# Mutating a helical minibinder against 5-formyltetrahydrofolate cyclo-ligase

Our target is a gammaproteobacterial 5-formyltetrahydrofolate cyclo-ligase: MSVDRQLIRKQIRQIRRALSPEQQNLAEHQATAHMLSVLNTLGPKRVAIYLSHDGELNTNSLIAALWQQNIEVVLPRLHPFSQGNLQFYHYHRETPMVVNPYGIAEPKLDIQTLRSTDSIDVMITPLVAFDHQGNRMGMGKGFYDRTLAHRRVSAKGGKTPLAIGFAHTCQQVPSLPCEAWDIPLEMLITPEKIFDFSACVQHIE

Our starting binder has 76 residues: SDSDDENEEQERELRRRARNQRRQLRRFRRIMRKLRKKYKGDSKLHKALIRYFRIQNKNFKNIIEGYEEMIRELRR

Predicted complex (target, then binder):
């Protein structure tokens, strides 16, 4: 058991949970604007995101903006057969919602709304902590690392989905202990800054 | 060396994960065959199960191939 990783998780979650409603609202506004600027450049048709909980940077304004732009939004669920993996389901304005056993709102399961993971252009990835190299640390279950590790080359030639973090500024740490399985982010958005951990692809016309 | 031992341990874990996924895929296929047969008379549900089966097969295939690729990278 890694004490350093558990300590980092505990400290960051406490700091994040202590943000006031006003701080959370301002952070949501600022980070959403930054993310939309990046997404407008990328032009995705399908974006995976999550519903915020436990003091996470709120995703509601971003989801609403994605819908406004006719971008398809998908949300994760645990894979019912492939333990340790995620599946993604279409999420729209009329999606029925239920409360799961943990008290967290999630979309009502509908097998007709399943989307293949390789059809996702951008995956907005939750995290507890990140560093300046683009390393991220989640809750320790490895779901997003496994999802990103299984990425396939798209018809357009790049690996999809592109992983973009969405986090409060206070979730940055100087350095994260990396595991061999960890997949670093390509980009990360905070209220204050856009981090680009990949070289910009130069498009030749 | 410690580097060689770590790679062997990582390869064993990846192989274990790949075997587990293949087992779960076989279980999934068995269940889906029963459900597709049971609901053949309900055209709307039957179509939904066929689509679900196709997408799930692709997701499983990508996961399994992902583990196999990781193993190949370790052997390089």
């Amino acid at each position: 058991m890694s004490v350093d990783r558990q300590l980092i998780r505990k400290q960051i979650r406490q700091i994040r949970r202590a943000l006031s409603p006003e701080q959370q609202n301002l952070a949501e506004h600022q980070a959403t604007a930054h993310m939309l600027s990046v997404l407008n450049t990328l032009g995705p048709k399908r974006v995976a995101i999550y519903l915020s909980h436990d003091g996470e940077l709120n995703t509601n304004s971003l989801i609403a903006a994605l819908w406004q732009q006719n971008i398809e939004v998908v949300l994760p669920r645990l894979h019912p057969f492939s333990q340790g993996n995620l599946q993604f389901y279409h999420y729209h304005r009329e999606t029925p919602m239920v409360v799961n056993p943990y008290g967290i709102a999630e979309p009502k399961l509908d097998i007709q709304t399943l989307r293949s993971t390789d059809s996702i252009d951008v995956m907005i990835t939750p995290l507890v902590a990140f560093d300046h190299q683009g390393n991220r640390m989640g809750m320790g279950k490895g779901f997003y690392d496994r999802t990103l590790a299984h990425r396939r080359v798209s018809a357009k030639g790049g690996k999809t989905p592109l992983a973009i973090g969405f986090a409060h500024t206070c979730q940055q740490v100087p350095s994260l202990p990396c595991e061999a399985w960890d997949i670093p982010l390509e980009m990360l958005i905070t209220p204050e800054k856009i981090f680009d951990f990949s070289a910009c692809v130069q498009h030749i016309e | 060396s410690d580097s060689d031992d770590e790679n062997e341990e990582q390869e064993r874990e990846l192989r274990r994960r790949a075997r587990n996924q293949r087992r779960q895929l076989r279980r999934f296929r068995r269940i889906m065959r029963k459900l597709r047969k049971k609901y053949k008379g309900d055209s709307k549900l039957h179509k939904a199960l066929i689509r679900y089966f196709r997408i799930q097969n692709k997701n499983f295939k990508n996961i399994i191939e992902g583990y196999e690729e990781m193993i190949r990278e370790l052997r390089r």

The site is mostly loops. The binder's first helix lies against target Phe81 and Ser82, while its second runs from Ile111 past Asp118 to His150. Every target residue we meet is numbered 79 or higher, so lower numbers always mean the binder. All structures and outcomes here are computed predictions, and real binding may differ. We compare each variant with the best design so far, the reference.

1. We begin with Phe28 to His, in the first helix, where the phenyl ring rests on Phe81. The modelled interface improves, and this becomes the reference. His28 only grazes His79 and Phe81, but Gln10 and Arg17 gain contacts at Ala180 and Trp181, so the benefit may come from the helix settling differently.

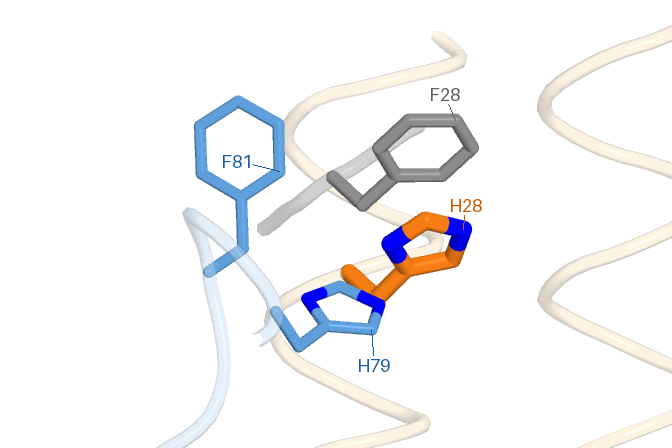
Phe28 to His beside His79 and Phe81, with the old side chain gray, the new one orange and target residues blue. In every panel, a dashed line is a polar contact in that particular model; the description keeps to bonds found in a majority of the models.

2. Next come Glu13 to Trp and Ala48 to Tyr, which replace residues touching Trp181 and Ile111, respectively. This variant is predicted to bind far worse. It cannot be placed reliably on the target; either large ring might be too bulky.

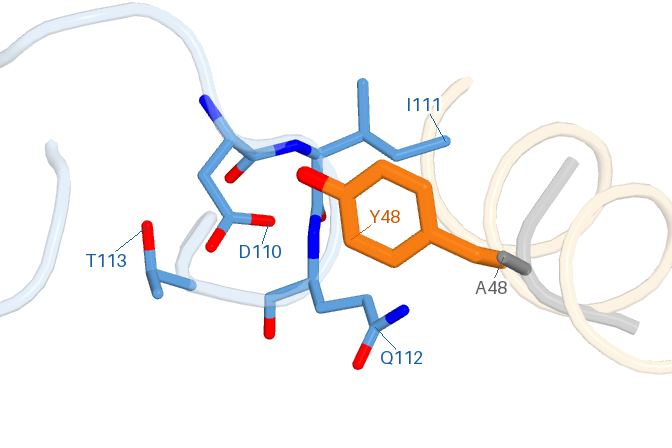
Ala48 to Tyr, overlaid on the reference pose near Ile111 and Gln112.

3. Gln24 to His and Asn59 to Glu replace amides that hydrogen-bond to the backbone of Gln83 and Thr117, respectively. Predicted binding is better, and both mutations carry forward. His24 sits against Ser82, while Glu59 keeps the backbone bond and adds one to the Thr117 side chain. Either could explain the gain.

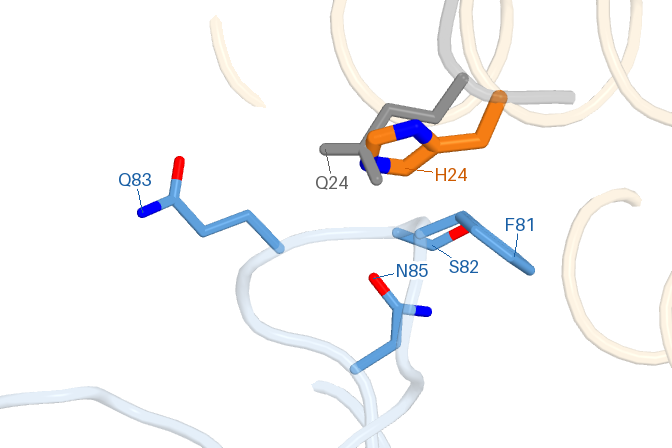
Gln24 to His beside Phe81, Ser82, Gln83 and Asn85.

4. Glu69 to Asp shortens a second-helix side chain lying against Arg152 and Val153. The modelled interface deteriorates. Asp69 forms a salt bridge with Arg152, but this apparently cannot repay the lost packing and the lost hydrogen bond from Tyr67 to Arg146.

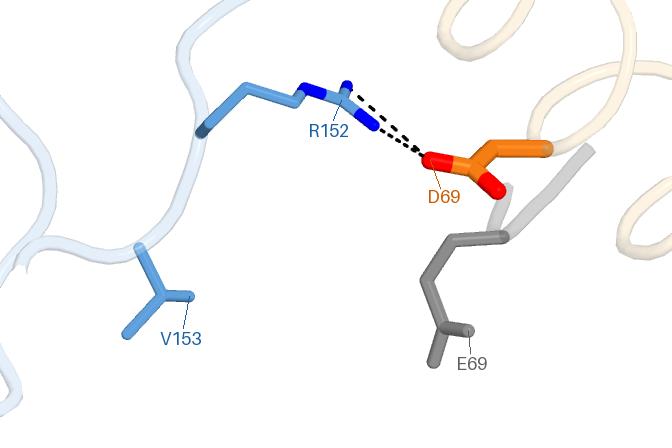
Glu69 to Asp beside Arg152 and Val153.

5. Now take Glu59 to Asp with Met70 to Leu. The glutamate contacts Ser116 and Thr117, the methionine Ala149, Arg152 and Trp181. Predicted binding is about the same, so the reference stays. Asp59 preserves the Thr117 hydrogen bonds, while Leu70 merely brushes Ala180 and Trp181; new packing on Phe81 may compensate.

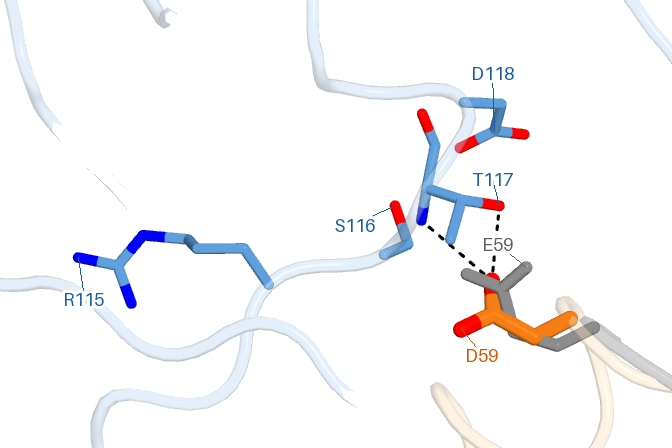
Glu59 to Asp beside the stretch from Arg115 to Asp118.

6. Glu59 to Asp returns at Thr117, now with Lys61 to Gln, at a position lacking any stable target contact. The modelled interface is essentially unchanged. Gln61 finds no partner either, and the shorter acid seems sufficient to hold Thr117.

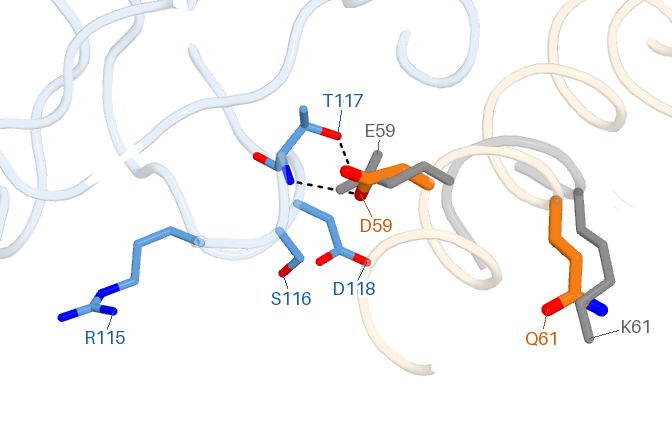
Glu59 to Asp and Lys61 to Gln, with Ser116, Thr117 and Asp118.

7. His24 to Gln removes the ring lying on Ser82. The variant is predicted to bind far worse. Gln24 hardly reaches the loop, and Arg27, His28 and Phe60 lose contacts there too. This isolates His24 as important when Glu59 is present, perhaps because its ring steadies the binder against that loop.

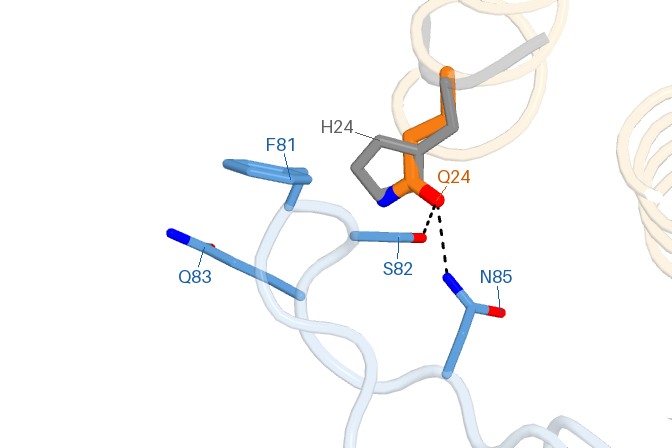
His24 to Gln beside Ser82, Gln83 and Asn85.

8. Glu13 to His and Leu49 to Asn alter the contacts with Trp181 and Ile111, respectively. The modelled interface deteriorates sharply, and no dependable pose emerges. A polar amide probably suits the hydrophobic Ile111 poorly, although His13 may share the blame.

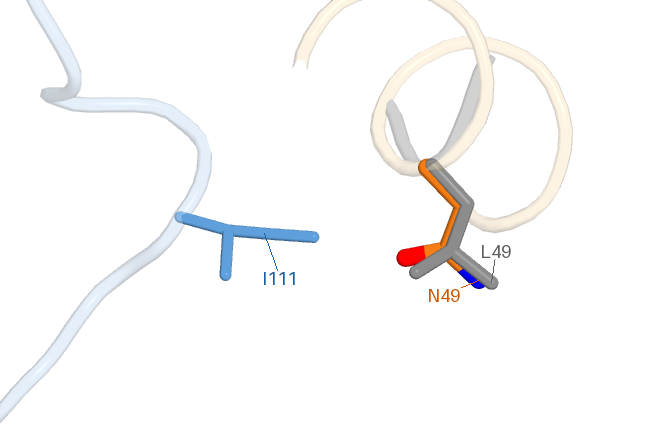
Leu49 to Asn, overlaid on the reference pose beside Ile111.

9. Gly66 to Tyr adds a ring where the second helix skims the loop around His150, and Met70 to Leu changes a neighbor of Ala149, Arg152 and Trp181. Predicted binding is worse. Tyr66 meets Ala149, Arg152 and Ile183, and Leu70 touches Trp181, yet Gln10 and Tyr67 lose hydrogen bonds. The added bulk may displace existing contacts.

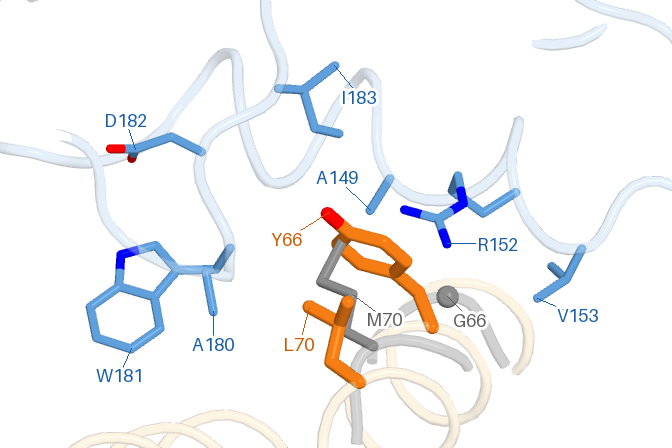
Gly66 to Tyr and Met70 to Leu near Ala149, Arg152, Trp181 and Ile183.

10. Leu49 to Glu changes only the side chain resting on Ile111. This variant is predicted to bind much worse, with no trustworthy placement. Since both polar replacements fare badly, the likely need here is hydrophobic packing; burying a charge means stripping away its water.

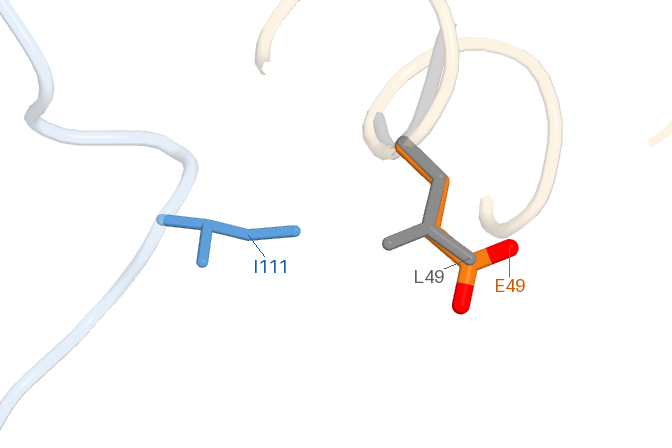
Leu49 to Glu, overlaid on the reference pose beside Ile111.

11. His28 to Phe replaces a hydrogen-bond partner of His79, while Met70 to Leu again alters the contact with Ala149, Arg152 and Trp181. We see a large deterioration in the modelled interface. Phe28 rests on Phe81, Leu70 makes little contact, and Tyr67 lets go of Arg146 and Ala149. Leu70 is tolerated in variant 5, so the combination may be responsible.

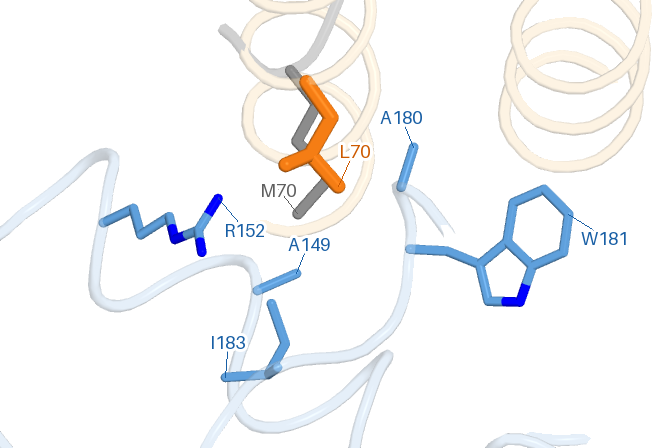
Met70 to Leu among Ala149, Arg152, Ala180 and Trp181.

12. His28 to Phe now accompanies Gln56 to Thr, in the second helix. Both old residues hydrogen-bond to His79, and Gln56 also to Gln87. The modelled interface improves, giving us a new reference. Thr56 keeps the Gln87 bond, Glu59 gains one, and Phe28, Ile31 and Tyr52 gather around Phe81. That cluster also appears in variant 11, so the shorter threonine may be what lets it pay off.

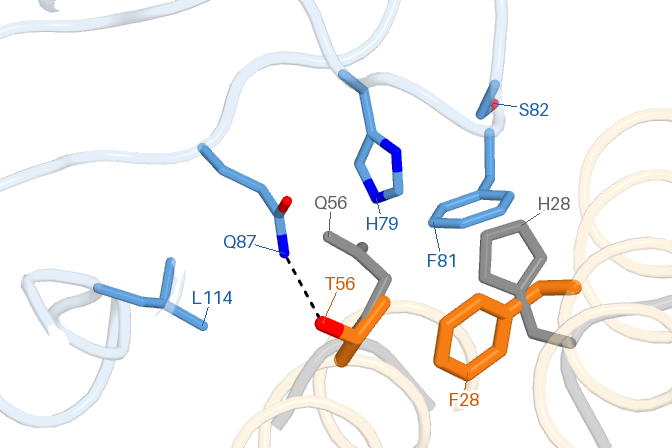
Gln56 to Thr and His28 to Phe near His79, Phe81 and Gln87.

13. Glu65 to Tyr swaps an acid lying against His150 for an aromatic ring. Predicted binding hardly moves, and we keep the reference. Tyr65 touches the same histidine, suggesting that this contact does not depend on charge.

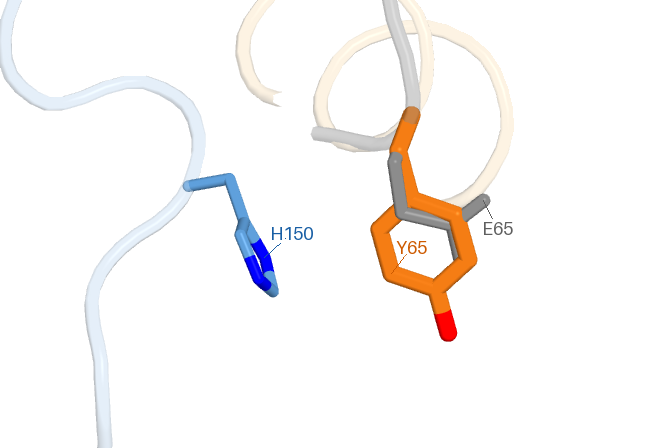
Glu65 to Tyr beside His150.

14. Phe28 to Ile exchanges the ring on Phe81 for a branched chain. The modelled interface holds level, so Phe28 stays. Ile28 leans on His79 instead, and Phe60 reaches Asn85, plausibly an even trade.

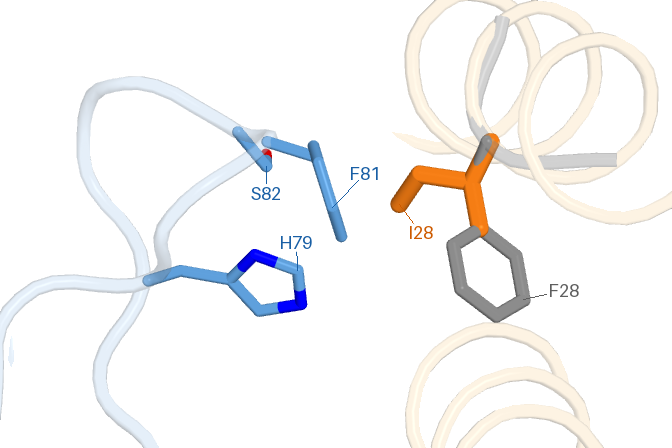
Phe28 to Ile beside His79, Phe81 and Ser82.

15. Consider Gln10 to Arg with His24 to Ala. The glutamine bonds to the Ala180 backbone and touches Trp181, and the histidine rests on Ser82. The pair is predicted to bind worse. Arg10 touches Ala180 without the hydrogen bond, and Ala24 scarcely reaches its loop. Losing the ring fits variant 7, though either mutation could contribute.

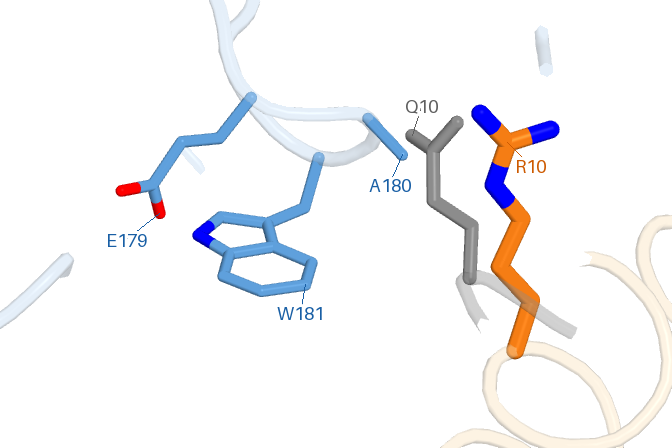
Gln10 to Arg beside Glu179, Ala180 and Trp181.

16. Asn62 to Tyr enlarges a residue that contacts His150. Here the modelled interface deteriorates. Tyr62 engages Arg152 through packing and a backbone hydrogen bond, but Gln10, Gln21 and Glu59 lose their bonds to Ala180, Asn85 and Gln87. The ring may be nudging the whole binder aside.

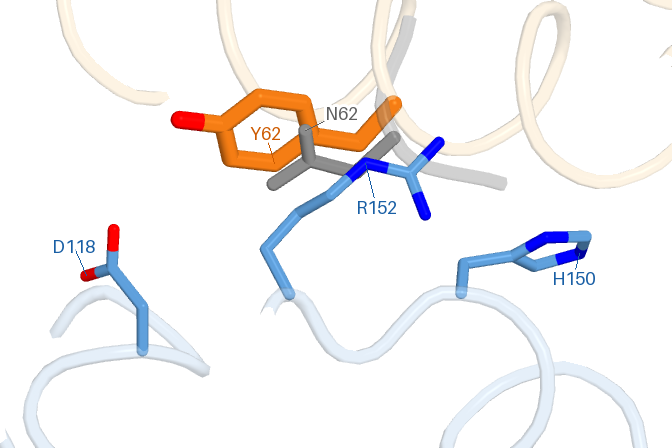
Asn62 to Tyr near Asp118, His150 and Arg152.

The best design is variant 12, predicted to bind far better than the start: SDSDDENEEQERELRRRARNQRRHLRRFRRIMRKLRKKYKGDSKLHKALIRYFRITNKEFKNIIEGYEEMIRELRR

It carries Gln24 to His, Gln56 to Thr and Asn59 to Glu, with Phe28 restored.

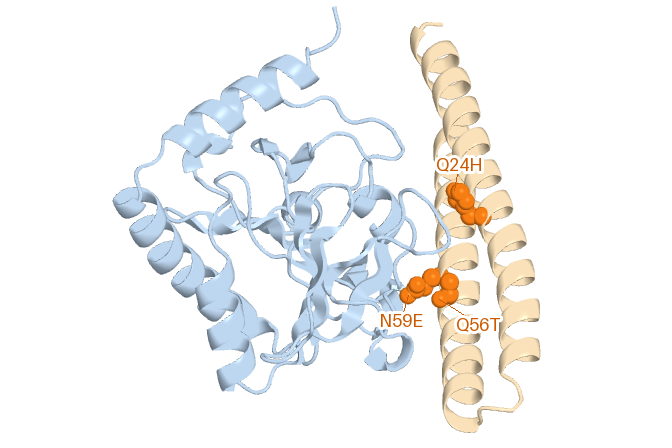
The final complex, with the target pale blue, the binder pale orange and side chains that differ from the start as orange spheres.

So what does this target want? The predictions favor histidine at binder position 24 against Ser82, and a hydrophobic residue such as leucine at 49 against Ile111. They favor threonine at 56, bonding to Gln87, together with phenylalanine or isoleucine at 28. At 59, either acid can hydrogen-bond to Thr117. Gln10, Glu13 and Met70 surround Trp181 and are best retained, though none is tested alone, while positions 61 and 65 tolerate the changes tried.

The predictions disfavor polar residues at 49, removing the ring at 24, shortening Glu69, and tyrosine at 62 and possibly at 48 and 66. A new contact near Arg152 repeatedly comes with hydrogen bonds lost elsewhere, so we should judge each mutation across the whole modelled interface.